The site on this response regulator receiver protein from Mucilaginibacter posed a problem of mixed chemistry. A helix displayed aliphatic and aromatic side chains around a glycine, with lysines close by, while a neighboring stretch offered a proline, backbone hydrogen-bonding groups and an aspartate. A binder had to cover the nonpolar surface while leaving the polar groups either paired or in water.

Target sequence: MTILKPINTVCVVDDDKIYVYGLKKLMSLKQLSSNLIEFPNGKEAIDFLINPDNNCKLPDVIFLDINMPVMDGWDFMENYARIKPTLGKKITVYMVSSSINQEDINRAKNISHITDYVVKPVTYDKLLELFKEAA

Starting design, a 68-residue minibinder: MTLREEIKELTLEILEAFGPKDPDKIAYYVAAGFYSKEDSEDGLSFEELMQIAEEVIDEYKELKKKLQ

All structures here were modeled, so every effect on binding is a prediction rather than a measurement.

In the starting complex, the binder's first helix lay against the target helix. Its second helix and the following loop reached target Asp16 and the stretch from target Pro121 to Asp125. Each variant was made from the best design so far and compared with it. Residues below belong to the binder unless marked as the target's.

## Variant 1: Gly33Met

Gly33Met ranked worse than the starting design. In the second helix, Gly33 had only grazed target Leu26 and Tyr124, whereas methionine pressed against target Tyr19, Gly22, Leu23 and Leu26. However, Ala32 and Tyr35 lost their backbone hydrogen bonds to target Tyr124, and Tyr35 left target Thr123. The added bulk probably held the backbones apart.

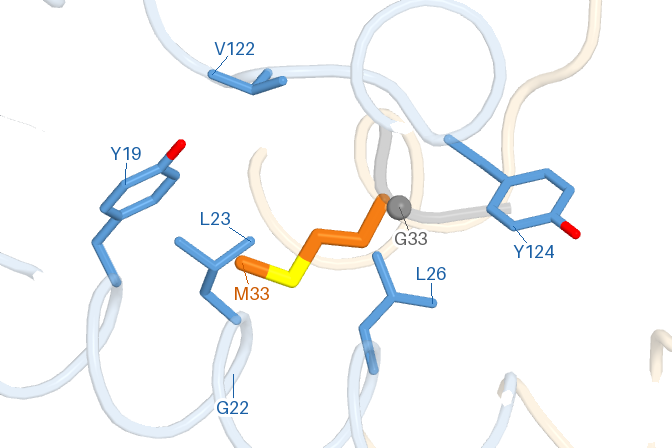
Gly33Met, with the old residue in gray, the new side chain in orange, and target Tyr19, Gly22, Leu23, Leu26, Val122 and Tyr124 in blue. These views use one predicted model apiece and draw its polar contacts as dashes; the text counts only contacts that most of the models share.

## Variant 2: Ala17Glu

Ala17Glu was predicted to be advantageous and was carried forward. This first-helix position rested against target Tyr21 before and after, so the contacts did not explain the gain. A negative charge may have suited the lysine-rich target helix, although no new salt bridge appeared.

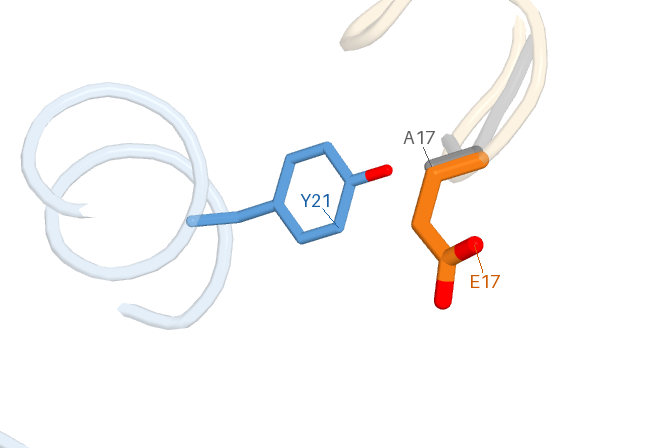
Ala17Glu beside target Tyr21.

## Variant 3: Ile14Ala

Ile14Ala brought a large predicted loss. Ile14, in the first helix, had covered target Gly22, and the alanine variant could not be placed reliably on the target. Glycine leaves a hollow in a helix surface, which a methyl group was probably too small to fill.

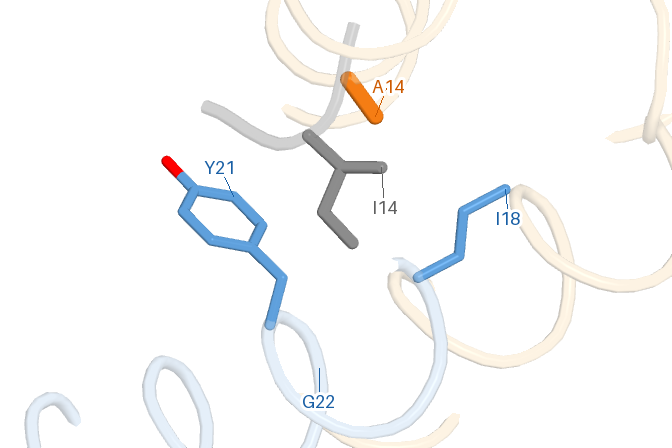
Ile14Ala with target Ile18, Tyr21 and Gly22.

## Variant 4: Ala32Met

Ala32Met ranked far worse. From the second helix, alanine had touched target Pro121 and made a backbone hydrogen bond with target Tyr124. Methionine lay against target Pro121 and Thr123 but lost that bond, and Tyr35 lost its hold on target Thr123 and Tyr124. Extra side-chain contact seemed a poor exchange for backbone pairing.

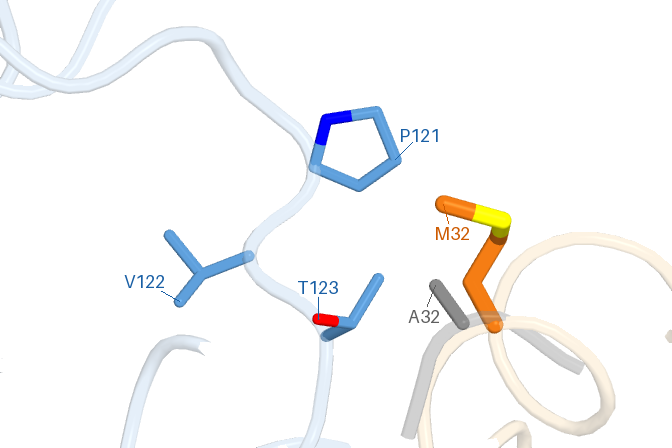
Ala32Met near target Pro121, Val122 and Thr123.

## Variant 5: Glu9Lys/Lys64Met

Glu9Lys/Lys64Met ranked better, and the pair joined Ala17Glu in the best design so far. In the first helix, Glu9 had scarcely reached target Leu29, while lysine settled against it, plausibly through its methylene chain. Tyr35 gained a backbone hydrogen bond with target Asp125, although Glu13 lost its salt bridge to target Lys25. Position 64, in the third helix, had no lasting target contact in either form. Lys9 offered the more direct explanation, but neither mutation was tested alone.

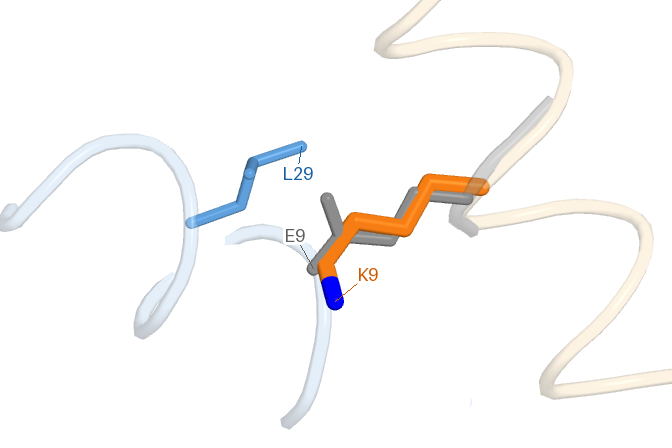
Glu9Lys beside target Leu29.

## Variant 6: Ala32Arg

Ala32Arg was predicted to be damaging. Arginine kept the contact with target Pro121 but lost the backbone bond to target Tyr124. Tyr35 also lost its backbone bonds to target Tyr124 and Asp125, and a new hydrogen bond from Ser36 to that aspartate apparently did not compensate. As with methionine, a long side chain seemed to obstruct the close approach of the chains.

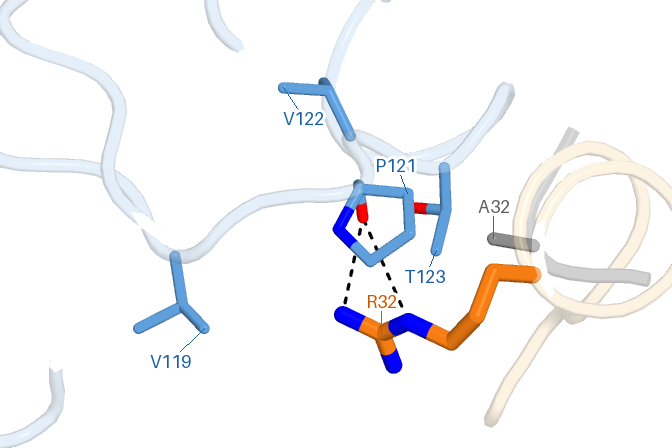
Ala32Arg with target Val119, Pro121, Val122 and Thr123.

## Variant 7: Glu6Asp/Ile26Leu

Glu6Asp/Ile26Leu produced a large predicted loss. Glu6, in the first helix, had leaned on target Leu29 and formed a salt bridge with target Lys30. Aspartate kept the first contact but lost the bridge, probably because it is one methylene shorter. In the second helix, position 26 gave up its faint contact with target Ile18. Either mutation could have contributed to the loss.

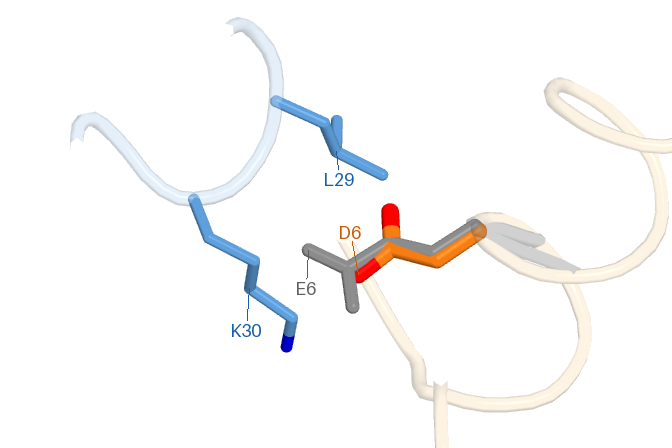
Glu6Asp beside target Leu29 and Lys30.

## Variant 8: Glu6Asp/Lys37Leu

Glu6Asp/Lys37Leu ranked far worse. Aspartate again failed to bridge to target Lys30. In the loop, the backbone of Lys37 had hydrogen-bonded to target Asp125, which leucine only brushed, and Tyr35 lost its backbone pairing with target Tyr124 and Asp125. Separate parts of the interface had changed, so the cost could not be assigned to one mutation.

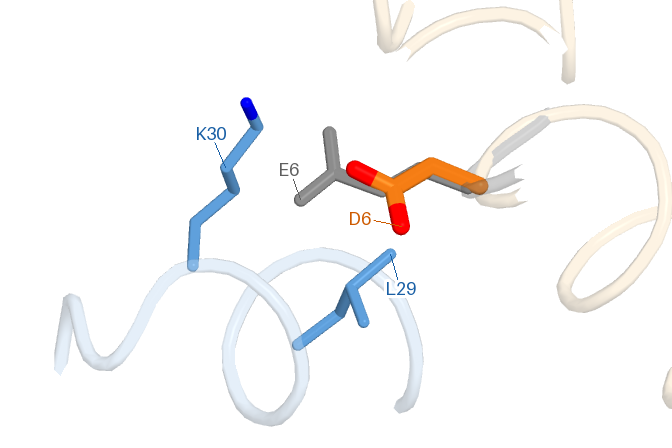
The Glu6Asp mutation of this pair, with target Leu29 and Lys30.

## Variant 9: Ile14Phe/Phe34Leu

Ile14Phe/Phe34Leu was predicted to be severely damaging. Phe14 spread beyond target Gly22 onto target Ile18 and Tyr21. In the second helix, however, Phe34 had nestled against target Leu26, Leu29 and Lys30, and leucine held none of them. Glu6 and Lys9 also lost their target contacts. Adding bulk in one place and removing it in another may have tilted the binder.

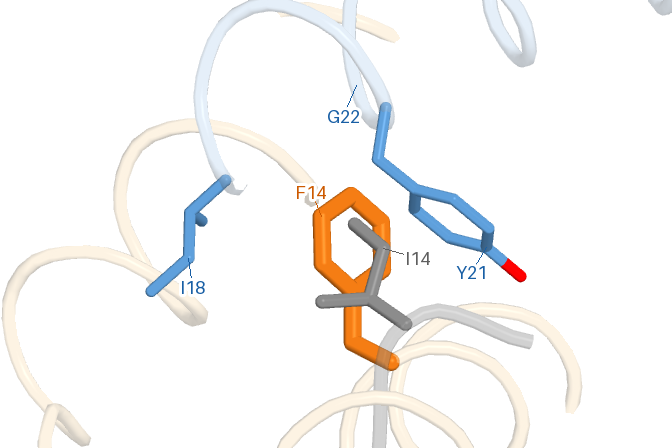
Ile14Phe with target Ile18, Tyr21 and Gly22.

## Variant 10: Glu17Leu/Phe34Ala

With Glu17Leu/Phe34Ala, the predicted loss was large. Leu17 lay against target Tyr21 as glutamate had, but Ala34 retained only a glancing contact with target Lys30, and Glu6 lost its salt bridge to that lysine. Leu10 shifted from target Gly22 to target Tyr21. Removing the ring probably left nonpolar surface uncovered, although the simultaneous loss of Glu17 may also have mattered.

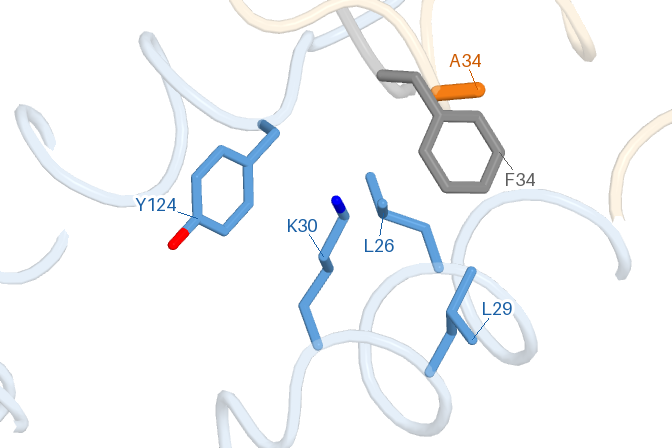
Phe34Ala among target Leu26, Leu29, Lys30 and Tyr124.

## Variant 11: Phe34Leu

On its own, Phe34Leu ranked worse. Leucine reached target Leu26 but no longer target Leu29 or Lys30, and a backbone hydrogen bond with target Tyr124 passed from Ala32 to Gly33. Hydrophobicity alone appeared insufficient here, as the broad phenyl ring had spanned a patch that leucine covered only in part.

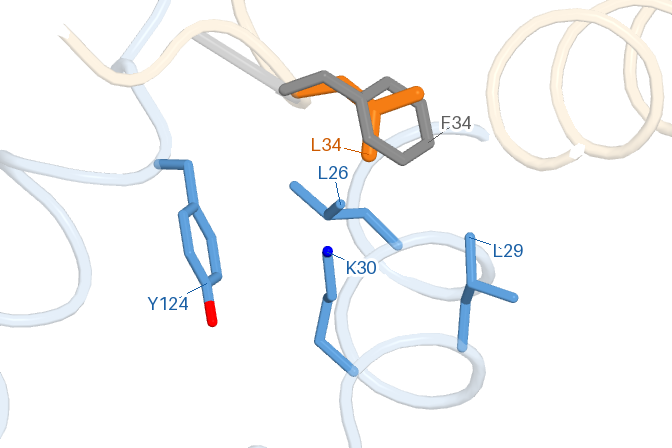
Phe34Leu among target Leu26, Leu29, Lys30 and Tyr124.

## Variant 12: Lys9Arg/Ile14Leu

Lys9Arg/Ile14Leu gave a predicted loss. Arginine preserved the contact with target Leu29, and leucine still covered target Gly22 while adding target Tyr21. Elsewhere, Tyr29 parted from target Pro121. The different branching of leucine may have altered how the binder sat, but these modest changes did not reveal which mutation was responsible.

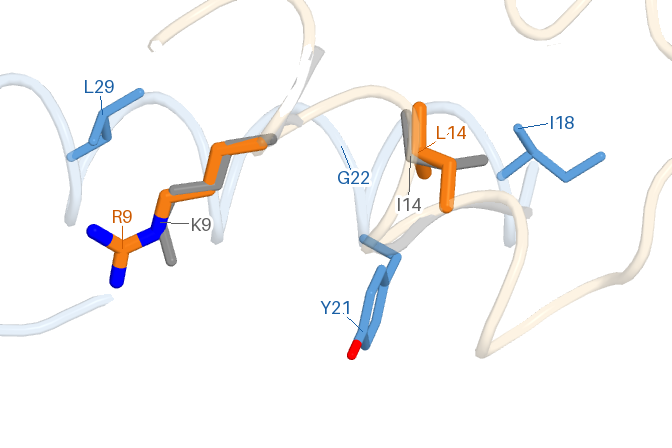
Lys9Arg/Ile14Leu with target Ile18, Tyr21, Gly22 and Leu29.

## Variant 13: Glu6Leu

Glu6Leu was predicted to be damaging. Leucine could not form the salt bridge with target Lys30 and hardly reached target Leu29. Glu13 regained its bridge to target Lys25, and Ser36 its hydrogen bond to target Asp125, without offsetting the loss. Together with the aspartate variants, this suggested that position 6 needed both charge and reach.

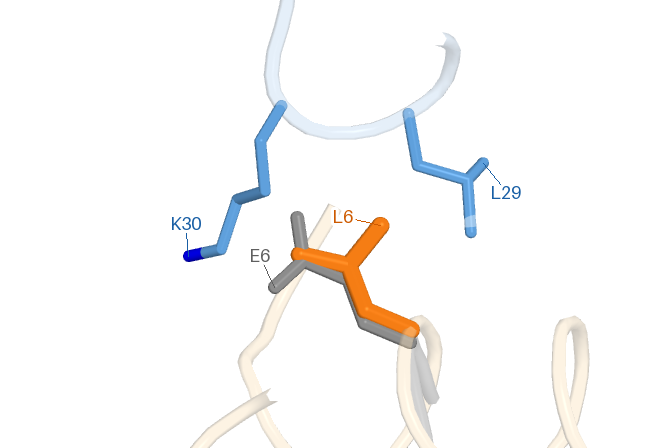
Glu6Leu beside target Leu29 and Lys30.

## Variant 14: Ile14Glu/Phe34Tyr

Ile14Glu/Phe34Tyr ranked far worse. No dependable arrangement of the complex emerged, so new contacts could not be read. The earlier arrangement would have put a carboxylate over target Gly22 and a hydroxyl near the patch around target Leu26. Stripping water from either group without supplying a partner could have been costly.

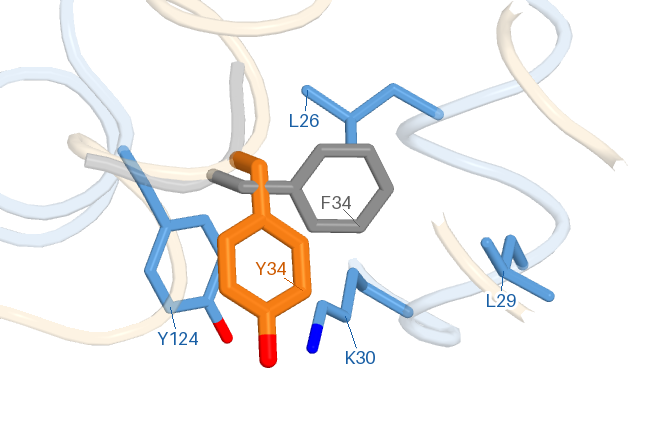
Phe34Tyr, with the variant superimposed on the earlier design's pose, near target Leu26, Leu29, Lys30 and Tyr124.

## Variant 15: Lys37Ile

Lys37Ile led to a large predicted loss. Its backbone hydrogen bond to target Asp125 survived, while Lys9 left target Leu29 and Ile14 gained target Tyr21. These contacts did not account for so large an effect. Lysine may have supplied favorable charge near the aspartate, or suited the loop better than a nonpolar residue did.

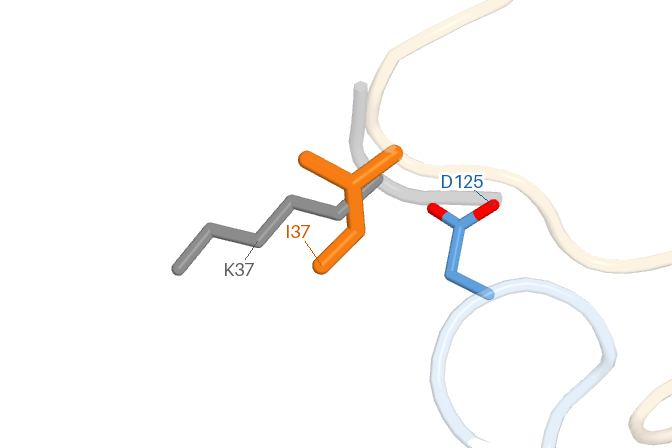
Lys37Ile beside target Asp125.

## Variant 16: Leu10His/Tyr29Met

Leu10His/Tyr29Met was predicted to be highly damaging. In the first helix, histidine kept leucine's contacts with target Gly22, Lys25 and Leu26, but brought a polar ring to a largely nonpolar surface. In the second, Tyr29 had touched target Asp16, Ile18, Tyr19 and Pro121 and hydrogen-bonded to the aspartate. Methionine retained only target Ile18 and Tyr19. Both mutations offered plausible causes.

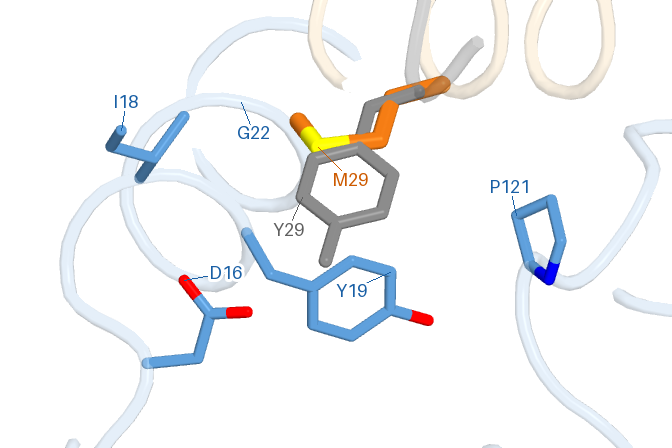
Tyr29Met with target Asp16, Ile18, Tyr19, Gly22 and Pro121.

## Variant 17: Glu6Ile/Glu17Met

Glu6Ile/Glu17Met ranked far worse. Ile6 lost the salt bridge to target Lys30 and merely skimmed target Leu29. Met17 stayed on target Tyr21, but Leu10 and Ile14 slipped off target Gly22. Removing these negative charges together may have loosened the first helix's alignment with the basic target helix.

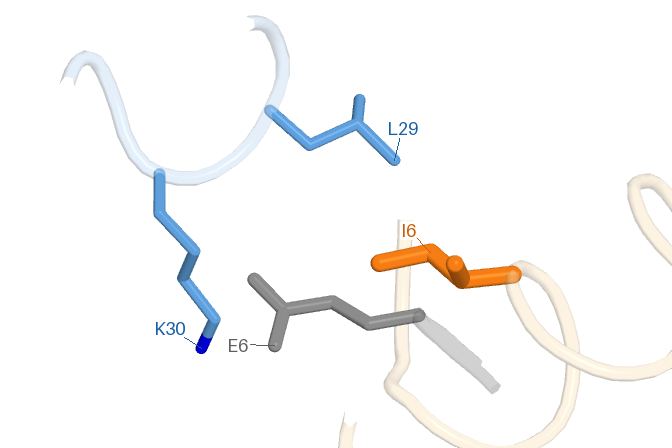
Glu6Ile beside target Leu29 and Lys30.

## Variant 18: Ala32Leu

For Ala32Leu, the prediction was a large loss. Alanine had fitted against target Pro121 while pairing with the backbone of target Tyr124, whereas the leucine variant yielded no trustworthy binding geometry. The result agreed with the inference from methionine and arginine that this position had little room.

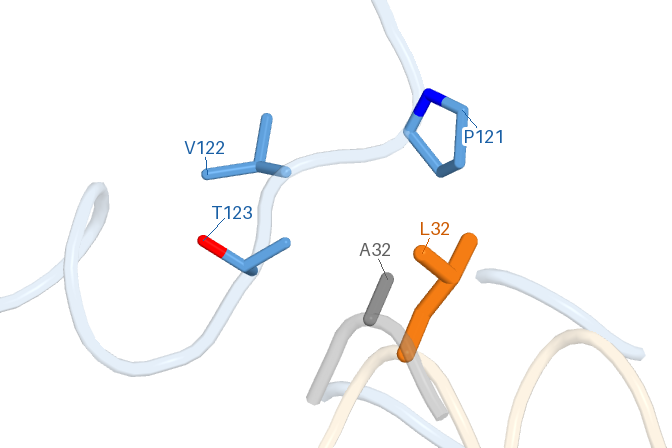
Ala32Leu near target Pro121, Val122 and Thr123.

## Variant 19: Tyr29Asp

Tyr29Asp was predicted to be strongly damaging. The binder's placement became uncertain, leaving only a chemical inference. Aspartate removed the ring that had lain against target Ile18, Tyr19 and Pro121, and it would have confronted target Asp16 with a like charge in place of a hydrogen-bond donor.

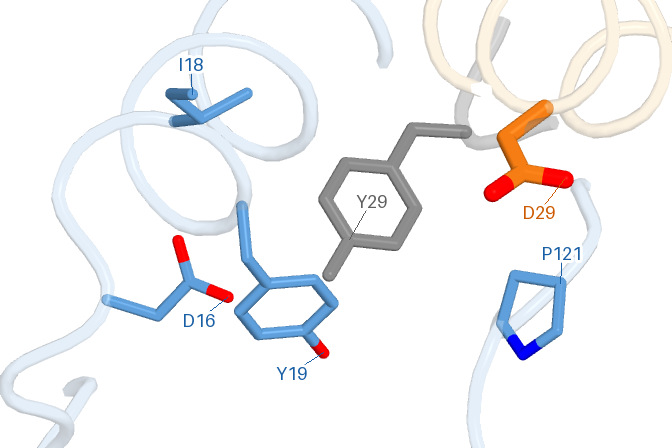
Tyr29Asp with target Asp16, Ile18, Tyr19 and Pro121.

## The final design and what the predictions favor

The best design overall was variant 5, which carried Glu9Lys/Ala17Glu/Lys64Met. It ranked far better than the starting design, and its interface was predicted with confidence.

Final sequence: MTLREEIKKLTLEILEEFGPKDPDKIAYYVAAGFYSKEDSEDGLSFEELMQIAEEVIDEYKELMKKLQ

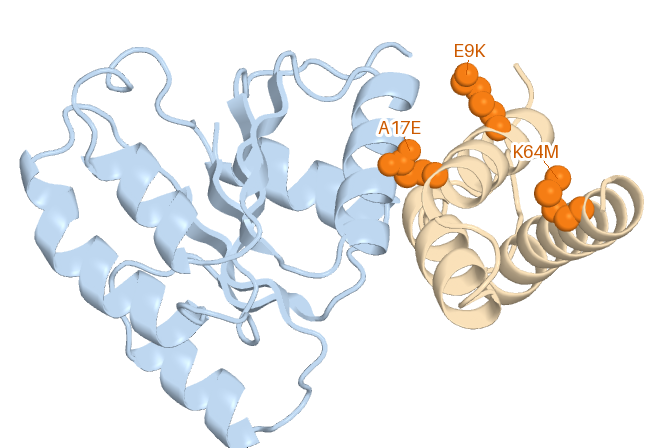
The final complex, with the target in pale blue, the binder in pale orange, and the side chains introduced by Glu9Lys/Ala17Glu/Lys64Met as orange spheres.

The predictions favored a closely fitted nonpolar center. Leu10 and Ile14 covered target Gly22, Phe34 spanned target Leu26, Leu29 and Lys30, and Tyr29 combined aromatic packing with a hydrogen bond to target Asp16. Every variant that changed one of these ranked worse, although Leu10 was changed only in a pair. Phe18 against target Lys17, Ile18 and Tyr21, and the salt bridge from binder Lys25 to target Asp16, were present but untested.

Beside that center, the models favored small residues at positions 32 and 33, which apparently let the backbones of Ala32 and Tyr35 pair with the target's around its Tyr124. At the rim they favored long, charged side chains: Glu6 reaching target Lys30, Glu17 beside target Tyr21, Lys37 near target Asp125 and, less certainly, Lys9 against target Leu29. On this evidence, a binder should avoid bulk at positions 32 and 33, smaller or more polar residues in the center, and nonpolar replacements for the charges at the rim.